# Side-chain swaps in a minibinder against a DUF1320 protein

The starting design was a 63-residue minibinder that laid its second and third helices against a DUF1320 domain-containing protein from an Ignavibacteria bacterium. All structures, and all judgments of whether a swap helped, hurt or preserved binding, were computed rather than measured.

Target sequence: MYSSREDFDKVINNDDLAALTGEQGDESLFAAIESADSIIDGYLSSVCTVLPLVNVPPVIRQLSIDIGLYNLHTRVQFKDIPEWVSKKYDNAIKMLRSISKGELILPGIIPEERLSKIIIGSDEKRTFK

Starting binder: GLSREEIARYFEEALEAAPGEDPQEVGAYQLYYLPNEFDLSDEQFDEALRILREVVARYRAAQ

The two are predicted to dock like this:
Amino acid sequence: MYSSREDFDKVINNDDLAALTGEQGDESLFAAIESADSIIDGYLSSVCTVLPLVNVPPVIRQLSIDIGLYNLHTRVQFKDIPEWVSKKYDNAIKMLRSISKGELILPGIIPEERLSKIIIGSDEKRTFK
Amino acid sequence: GLSREEIARYFEEALEAAPGEDPQEVGAYQLYYLPNEFDLSDEQFDEALRILREVVARYRAAQ
């Protein structure tokens, strides 16, 4: 997971978080984070072969938090998602699109150029383990 | 509205405040938070990204 319960404690108070997670508690939070990280990995897959990330850049951790918070709000049958939550989600997706296109390069993520060079210049197996 | 020069200074100040950090990482983080301070259109975001590239390149050349 790219973010943690502690990260969410810093951005949302305990009462509001409890209202979003319900009786499932942290199980619901971890599911929301896993879903967020799956979205992130989908975008990163075009520019990175080593997923999930081991060394998580701070911006990726923040994307996990913001998308995870959106996911928590969508799972609860509230009619209105707060505008700031939806806006952070939209901005997170814009960042991920920029990364997936190679327009924003993050340190510690293997560039697609490197992956392409490995595939083209090797007689070894073309499958990943 | 922010001018190109103001956006560039925004990134430059962040890089100067974190000299031990990778400037690309600091810049990416700051780019993400820029819309929180200012309502940016998609075009304005793309422009800020181009400015970030220029700022990081200049910063690295000066190191």

On binder helix 2, Tyr32 sat among the target's Val59, Gln62, Leu63, Asn91, Ala92 and Met95, hydrogen-bonding to Asp66 and the Lys88 backbone. The binder's Asp22, Gln24 and Glu25 met a target loop at Pro107, and its Asp39 formed a salt bridge with Lys87. From helix 3, Phe45 rested against the target's Lys94 and Met95. Throughout, residues numbered 57 or higher are the target's, and lower numbers are the binder's.

## F45Y

Against the starting design, F45Y gave equivalent predicted binding and was not kept. Tyrosine, which adds a hydroxyl to the ring, still touched target Lys94 but no longer Met95, a loss that seemed tolerable.

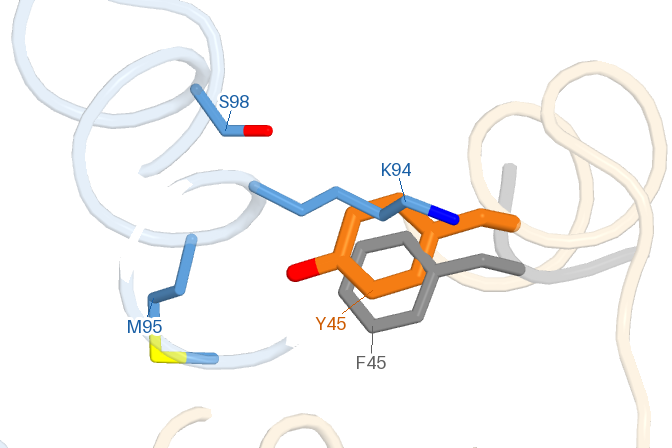
F45Y near Lys94, Met95 and Ser98, with the old side chain gray, the new one orange and target residues blue. Dashes in these pictures mark polar contacts in a single prediction; only those that persist from model to model count as bonds in the text.

## A28L and D46E

Following A28L and D46E, the modelled complex was far less stable. Ala28 had lain against target Leu104, while Asp46 had no steady partner. The variant could not be placed reliably. Leucine may have crowded a space suited to a methyl group, though neither swap was tried alone.

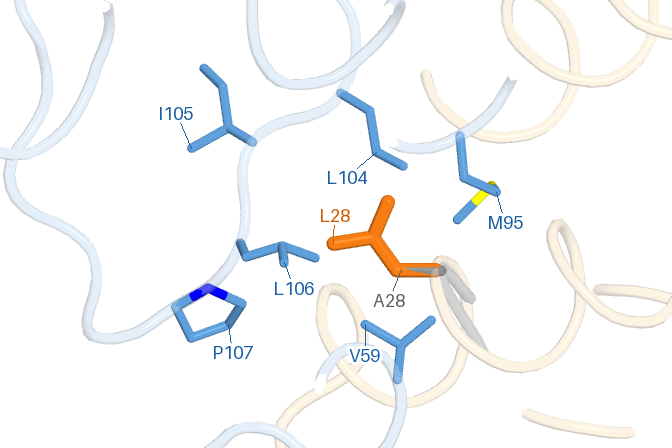
A28L laid onto the earlier design's pose, near target Val59, Met95 and Leu104.

## Y32L

Y32L rendered the binder less potent in the prediction. Leucine kept contact with target Val59, Gln62, Leu63 and Met95, but lost tyrosine's hydrogen bonds to Asp66 and the Lys88 backbone. The binder shifted, and new backbone hydrogen bonds to Lys87 and Lys94 apparently did not compensate.

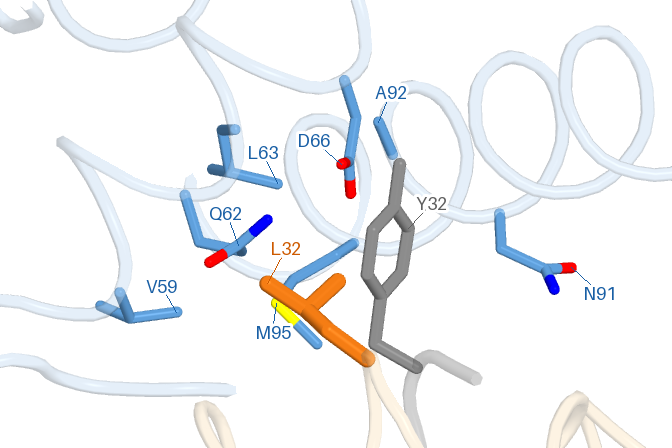
Y32L among target Gln62, Leu63, Asp66 and Met95.

## D42W

D42W was expected to weaken binding. Asp42, on helix 3, only grazed target Lys94, whereas tryptophan lay against it. A negative charge near that lysine may have been worth more than the added contact.

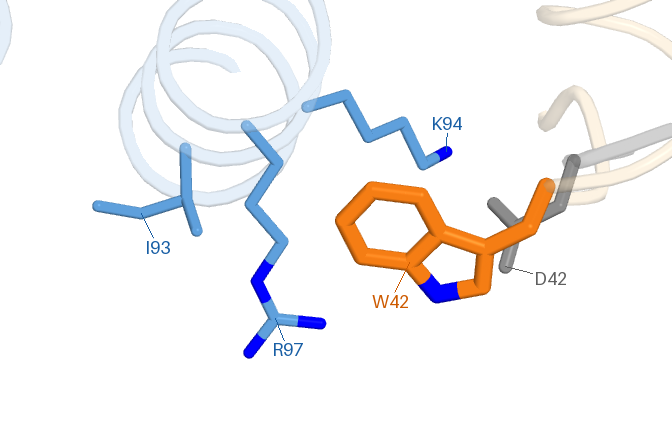
D42W beside target Ile93, Lys94 and Arg97.

## A28L and F45V

As a result of A28L and F45V, predicted affinity fell sharply. No dependable binding arrangement emerged. The swaps enlarged the side chain facing target Leu104 and removed the ring against Lys94 and Met95. A second large loss involving Leu28 cast suspicion on it, although Val45 could have contributed.

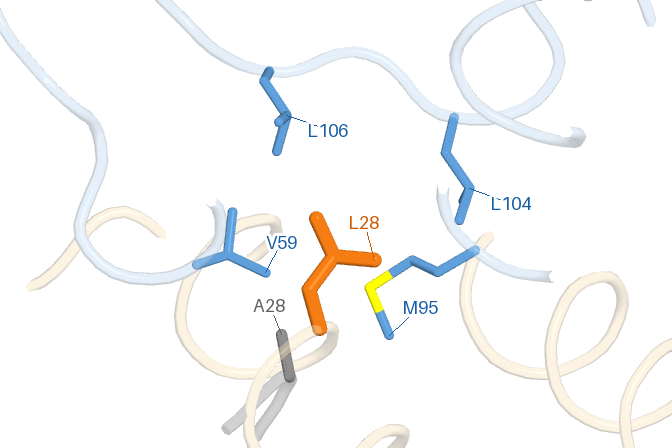
A28L near target Val59, Met95, Leu104 and Leu106.

## E25A and Y32L

Together, E25A and Y32L appeared detrimental to computed binding. Glu25 had touched target Pro58 and Pro107, but the new contacts were uncertain because the variant had no reliable placement. Y32L had already hurt alone, so this said little about alanine.

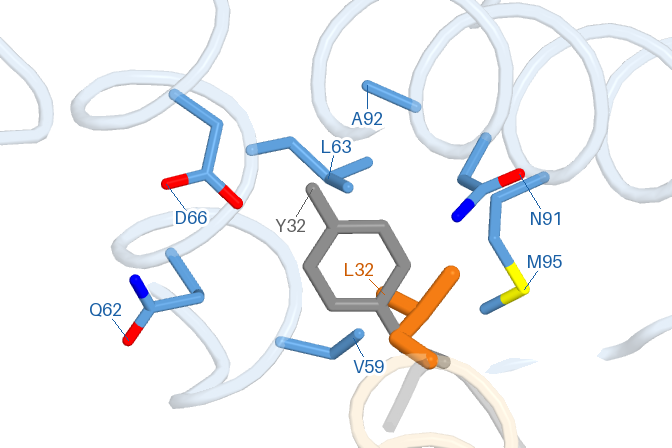
Y32L laid onto the earlier design's pose, among target Gln62, Asp66 and Met95.

## E25N

Compared with the starting design, E25N gave stronger predicted binding and became the best design so far. Asparagine kept glutamate's contacts with target Pro58 and Pro107, and binder Ala28 now reached Val59. A shorter, uncharged side chain plausibly suited these prolines, which offer no charge to balance a carboxylate.

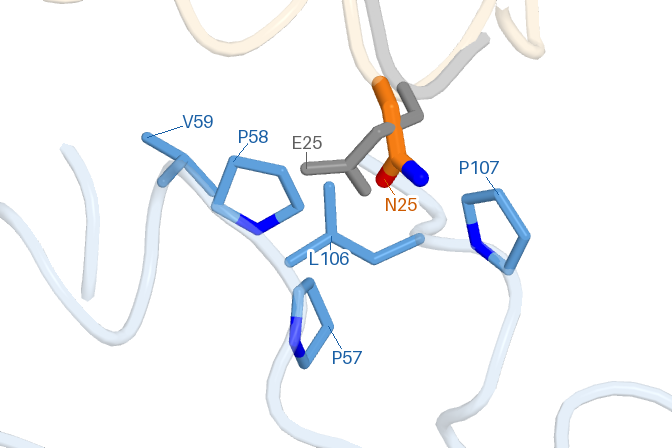
E25N near target Pro58, Val59 and Pro107.

## L31H

Following L31H, the complex was predicted to be much less stable than with E25N alone. Leu31, on helix 2, had leaned on target Met95, and the variant found no convincing fit. Polar histidine was probably a poor partner for that oily methionine.

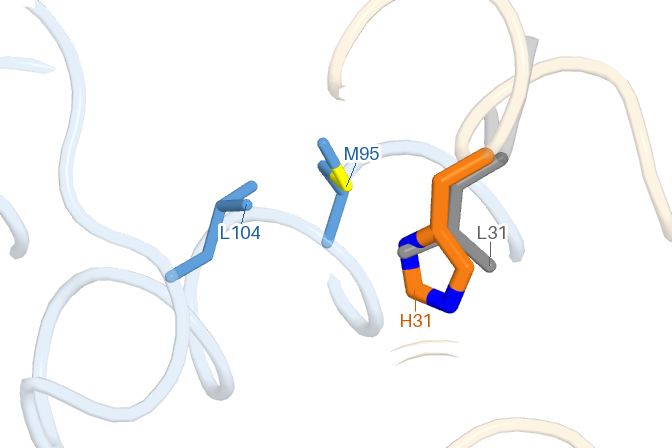
L31H beside target Met95 and Leu104.

## N25F and F45I

N25F with F45I rendered the modelled binder far less potent. Its position on the target was unresolved. Phenylalanine may have been too bulky beside Pro58 and Pro107, or branched isoleucine a poor substitute for the flat ring against Lys94 and Met95.

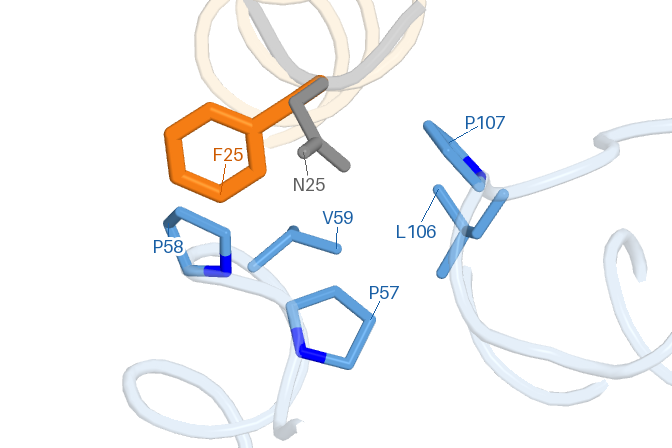
N25F laid onto the earlier design's pose, near target Pro58 and Pro107.

## Y32V

Y32V was expected to weaken binding. Valine touched target Val59, Gln62 and Met95, and its backbone bonded to Asn91, but the hydrogen bonds to Asp66 and Lys88 disappeared. The binder moved, drawing Asp22 and Gln24 away from Pro107. As with leucine, a smaller, purely nonpolar side chain seemed insufficient.

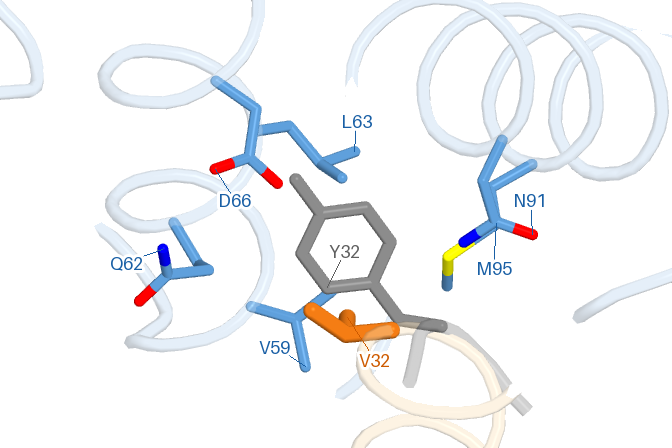
Y32V near target Val59, Gln62, Asp66 and Met95, with the old binder laid onto the new pose.

## Q24L and L52M

As a result of Q24L and L52M, predicted affinity increased, and both joined Asn25 in the best design so far. Leucine, like glutamine, touched target Pro107, perhaps matching its nonpolar ring better. Position 52 only brushed Leu104 before and after. Elsewhere, binder Asn36 gained a hydrogen bond to Asn91, and the Pro35 backbone gained one to Lys87. Neither swap could be credited separately.

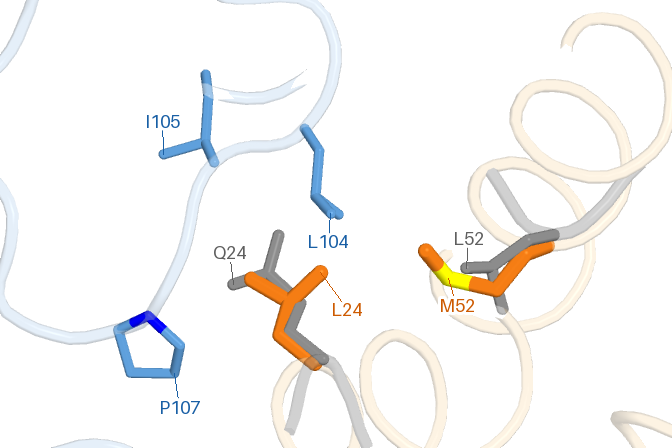
Q24L and L52M near target Leu104, Ile105 and Pro107.

## L24F and N25T

L24F with N25T appeared highly detrimental to modelled binding. Leu24 and Asn25 had both met target Pro107, with Asn25 also reaching Pro58, and the variant yielded no trustworthy structure of the complex. Either the larger ring or threonine's branching close to the backbone might have disturbed this end of helix 2.

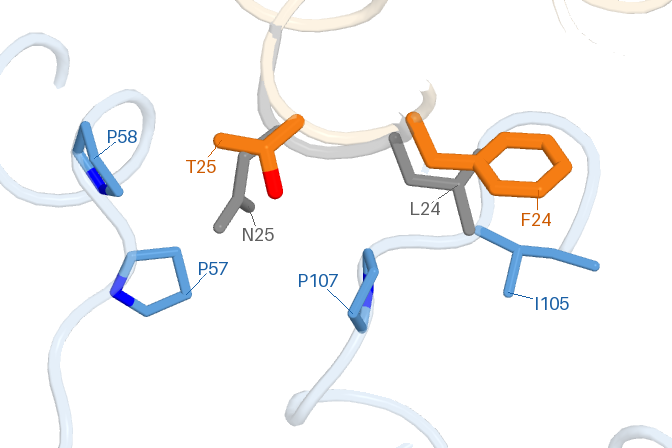
N25T and L24F near target Pro58, Ile105 and Pro107.

## F45A and L49M

Relative to the best design so far, F45A with L49M gave weaker predicted binding. Methionine preserved leucine's contact with target Glu103, but alanine lost both Lys94 and Met95. The missing ring seemed the likelier cause, though the pair left that unproven.

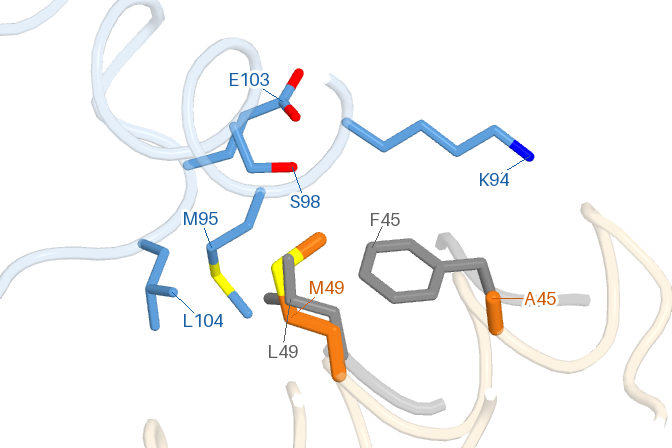
L49M and F45A near target Lys94, Met95 and Glu103.

## D22S and L24R

Following D22S and L24R, the computed complex was about equally stable, and neither swap was kept. Serine, in the loop before helix 2, largely let go of target Pro107, while arginine's long chain reached both Pro107 and Ile105. Binder Leu49 gained contact with Leu104 as Ala28 lost it, so gains and losses may have cancelled.

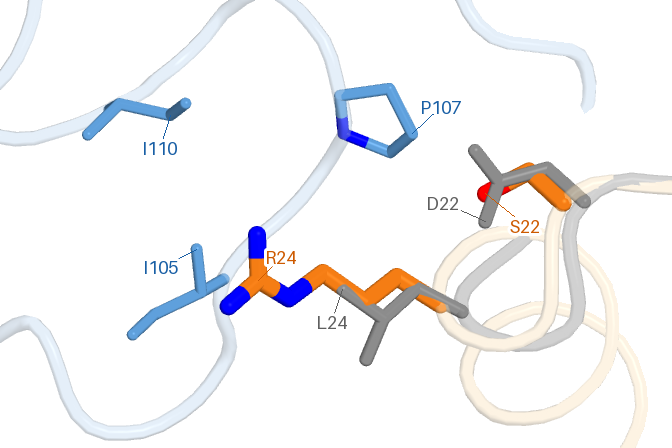
L24R and D22S near target Ile105, Pro107 and Ile110.

## F45Y

F45Y rendered the best design so far neither more nor less potent in the prediction, so Phe45 stayed. As in the starting design, tyrosine held target Lys94 and gave up Met95. Either aromatic ring seemed to serve.

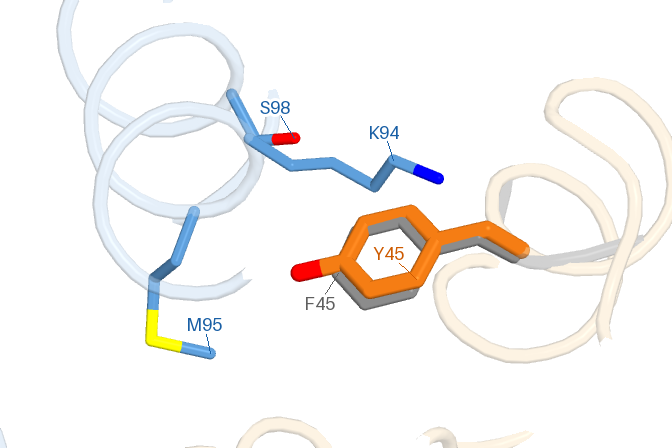
F45Y beside target Lys94, Met95 and Ser98.

## F45Q

F45Q was expected to weaken binding. Glutamine kept target Lys94 and lost Met95, just as tyrosine had, so the contact partners did not explain the difference. A broad, rigid ring may cover lysine's hydrocarbon stem better than a flexible amide can.

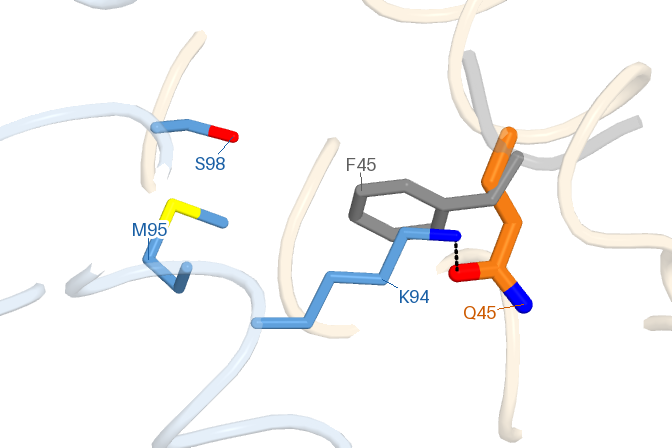
F45Q beside target Lys94, Met95 and Ser98.

## M52R

As a result of M52R, computed affinity decreased. Methionine had only skimmed target Leu104, whereas arginine pressed against it and hydrogen-bonded to the Ile105 backbone. However, binder Ala28 lost Leu104, and Tyr32 lost Asn91 and exchanged its bond to the Lys88 backbone for one to the side chain. The local gain may have cost helix 2 some of its fit.

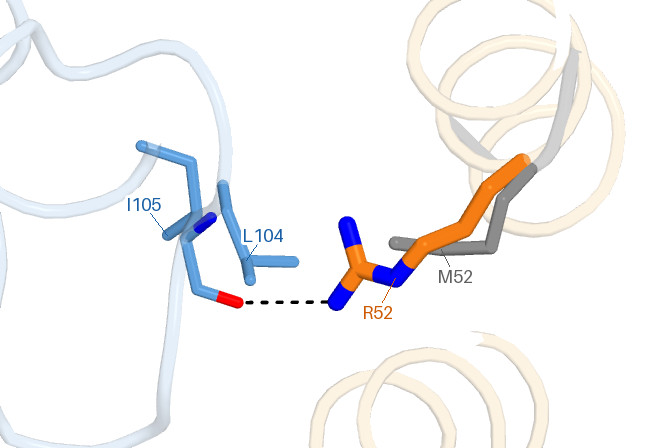
M52R near target Leu104 and Ile105, with the old binder laid onto the new pose.

## L24N and Y32T

L24N with Y32T appeared inconsequential for predicted binding and was not carried forward. Asparagine left target Pro107 and scarcely reached Ile105. Threonine lost Asp66 but kept Gln62 and Met95, and its backbone bonded to Lys88. The binder settled differently, with Leu31 touching Leu104 and bonding through its backbone to Asn91. That rearrangement may have offset the loss of tyrosine.

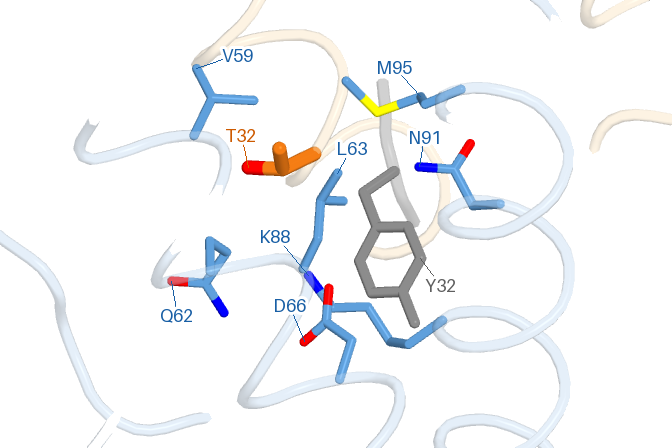
Y32T among target Gln62, Asp66, Lys88 and Met95.

## P35A and L40F

Against the best design so far, P35A with L40F gave far stronger predicted binding, and both swaps were kept. Pro35 had touched target Asn91 and made a backbone hydrogen bond to Lys87, whereas the Ala35 backbone bonded to Asn91. Loop position 40 made only glancing contact with Lys94 either way. Binder Leu49 and Met52 closed onto Leu104, while Tyr32 lost Val59 and Tyr33 lost Gln62.

These contacts did not readily explain so large a gain. Removing proline may have relaxed helix 2, or phenylalanine may have steadied the loop, but the swaps were never separated.

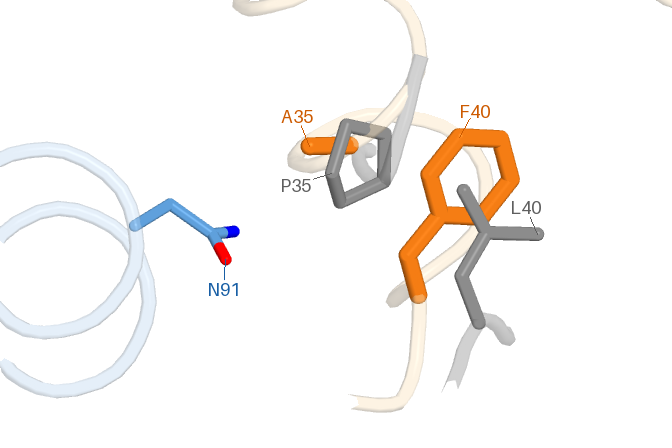
P35A and L40F with target Asn91.

## The resulting design

The best design overall carried Q24L, E25N, P35A, L40F and L52M, and was predicted to bind far better than the start. Its confidently modelled interface included salt bridges from binder Asp39 to Lys87 and from Asp42 to Lys94.

Final binder: GLSREEIARYFEEALEAAPGEDPLNVGAYQLYYLANEFDFSDEQFDEALRIMREVVARYRAAQ

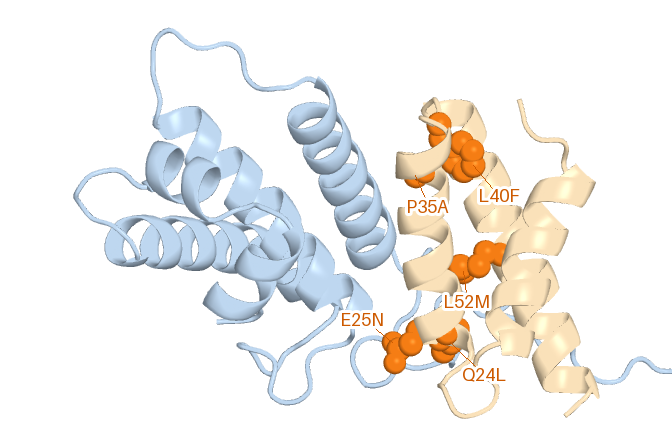
The final complex, with the target pale blue, the binder pale orange and side chains that differ from the start as orange spheres.

## What this target wants from a binder

The predictions favored a helix lying across the target's nonpolar Val59, Met95 and Leu104, presenting a small Ala28, a hydrophobic Leu31 and a Tyr32 long enough to hydrogen-bond to Asp66. Threonine at 32 broke even, but was tried only alongside L24N, and the binder shifted. Beside target Pro58 and Pro107, neutral asparagine was preferred to glutamate at 25, while position 24 accepted several side chains in paired swaps.

Near target Lys87 and Lys94, the favored binder offered acidic Asp39 and Asp42 and an aromatic ring at 45. Leu24 with Met52, and especially Ala35 with Phe40, were favored as pairs.

The predictions argued against histidine at 31, leucine or valine at 32, and non-aromatic residues at 45. They also suggested caution with added bulk at 24, 25 and 28, although that evidence came only from paired swaps. Extra contact was not enough by itself: Trp42 and Arg52 each touched the target more than the residues they replaced, yet each lowered predicted affinity.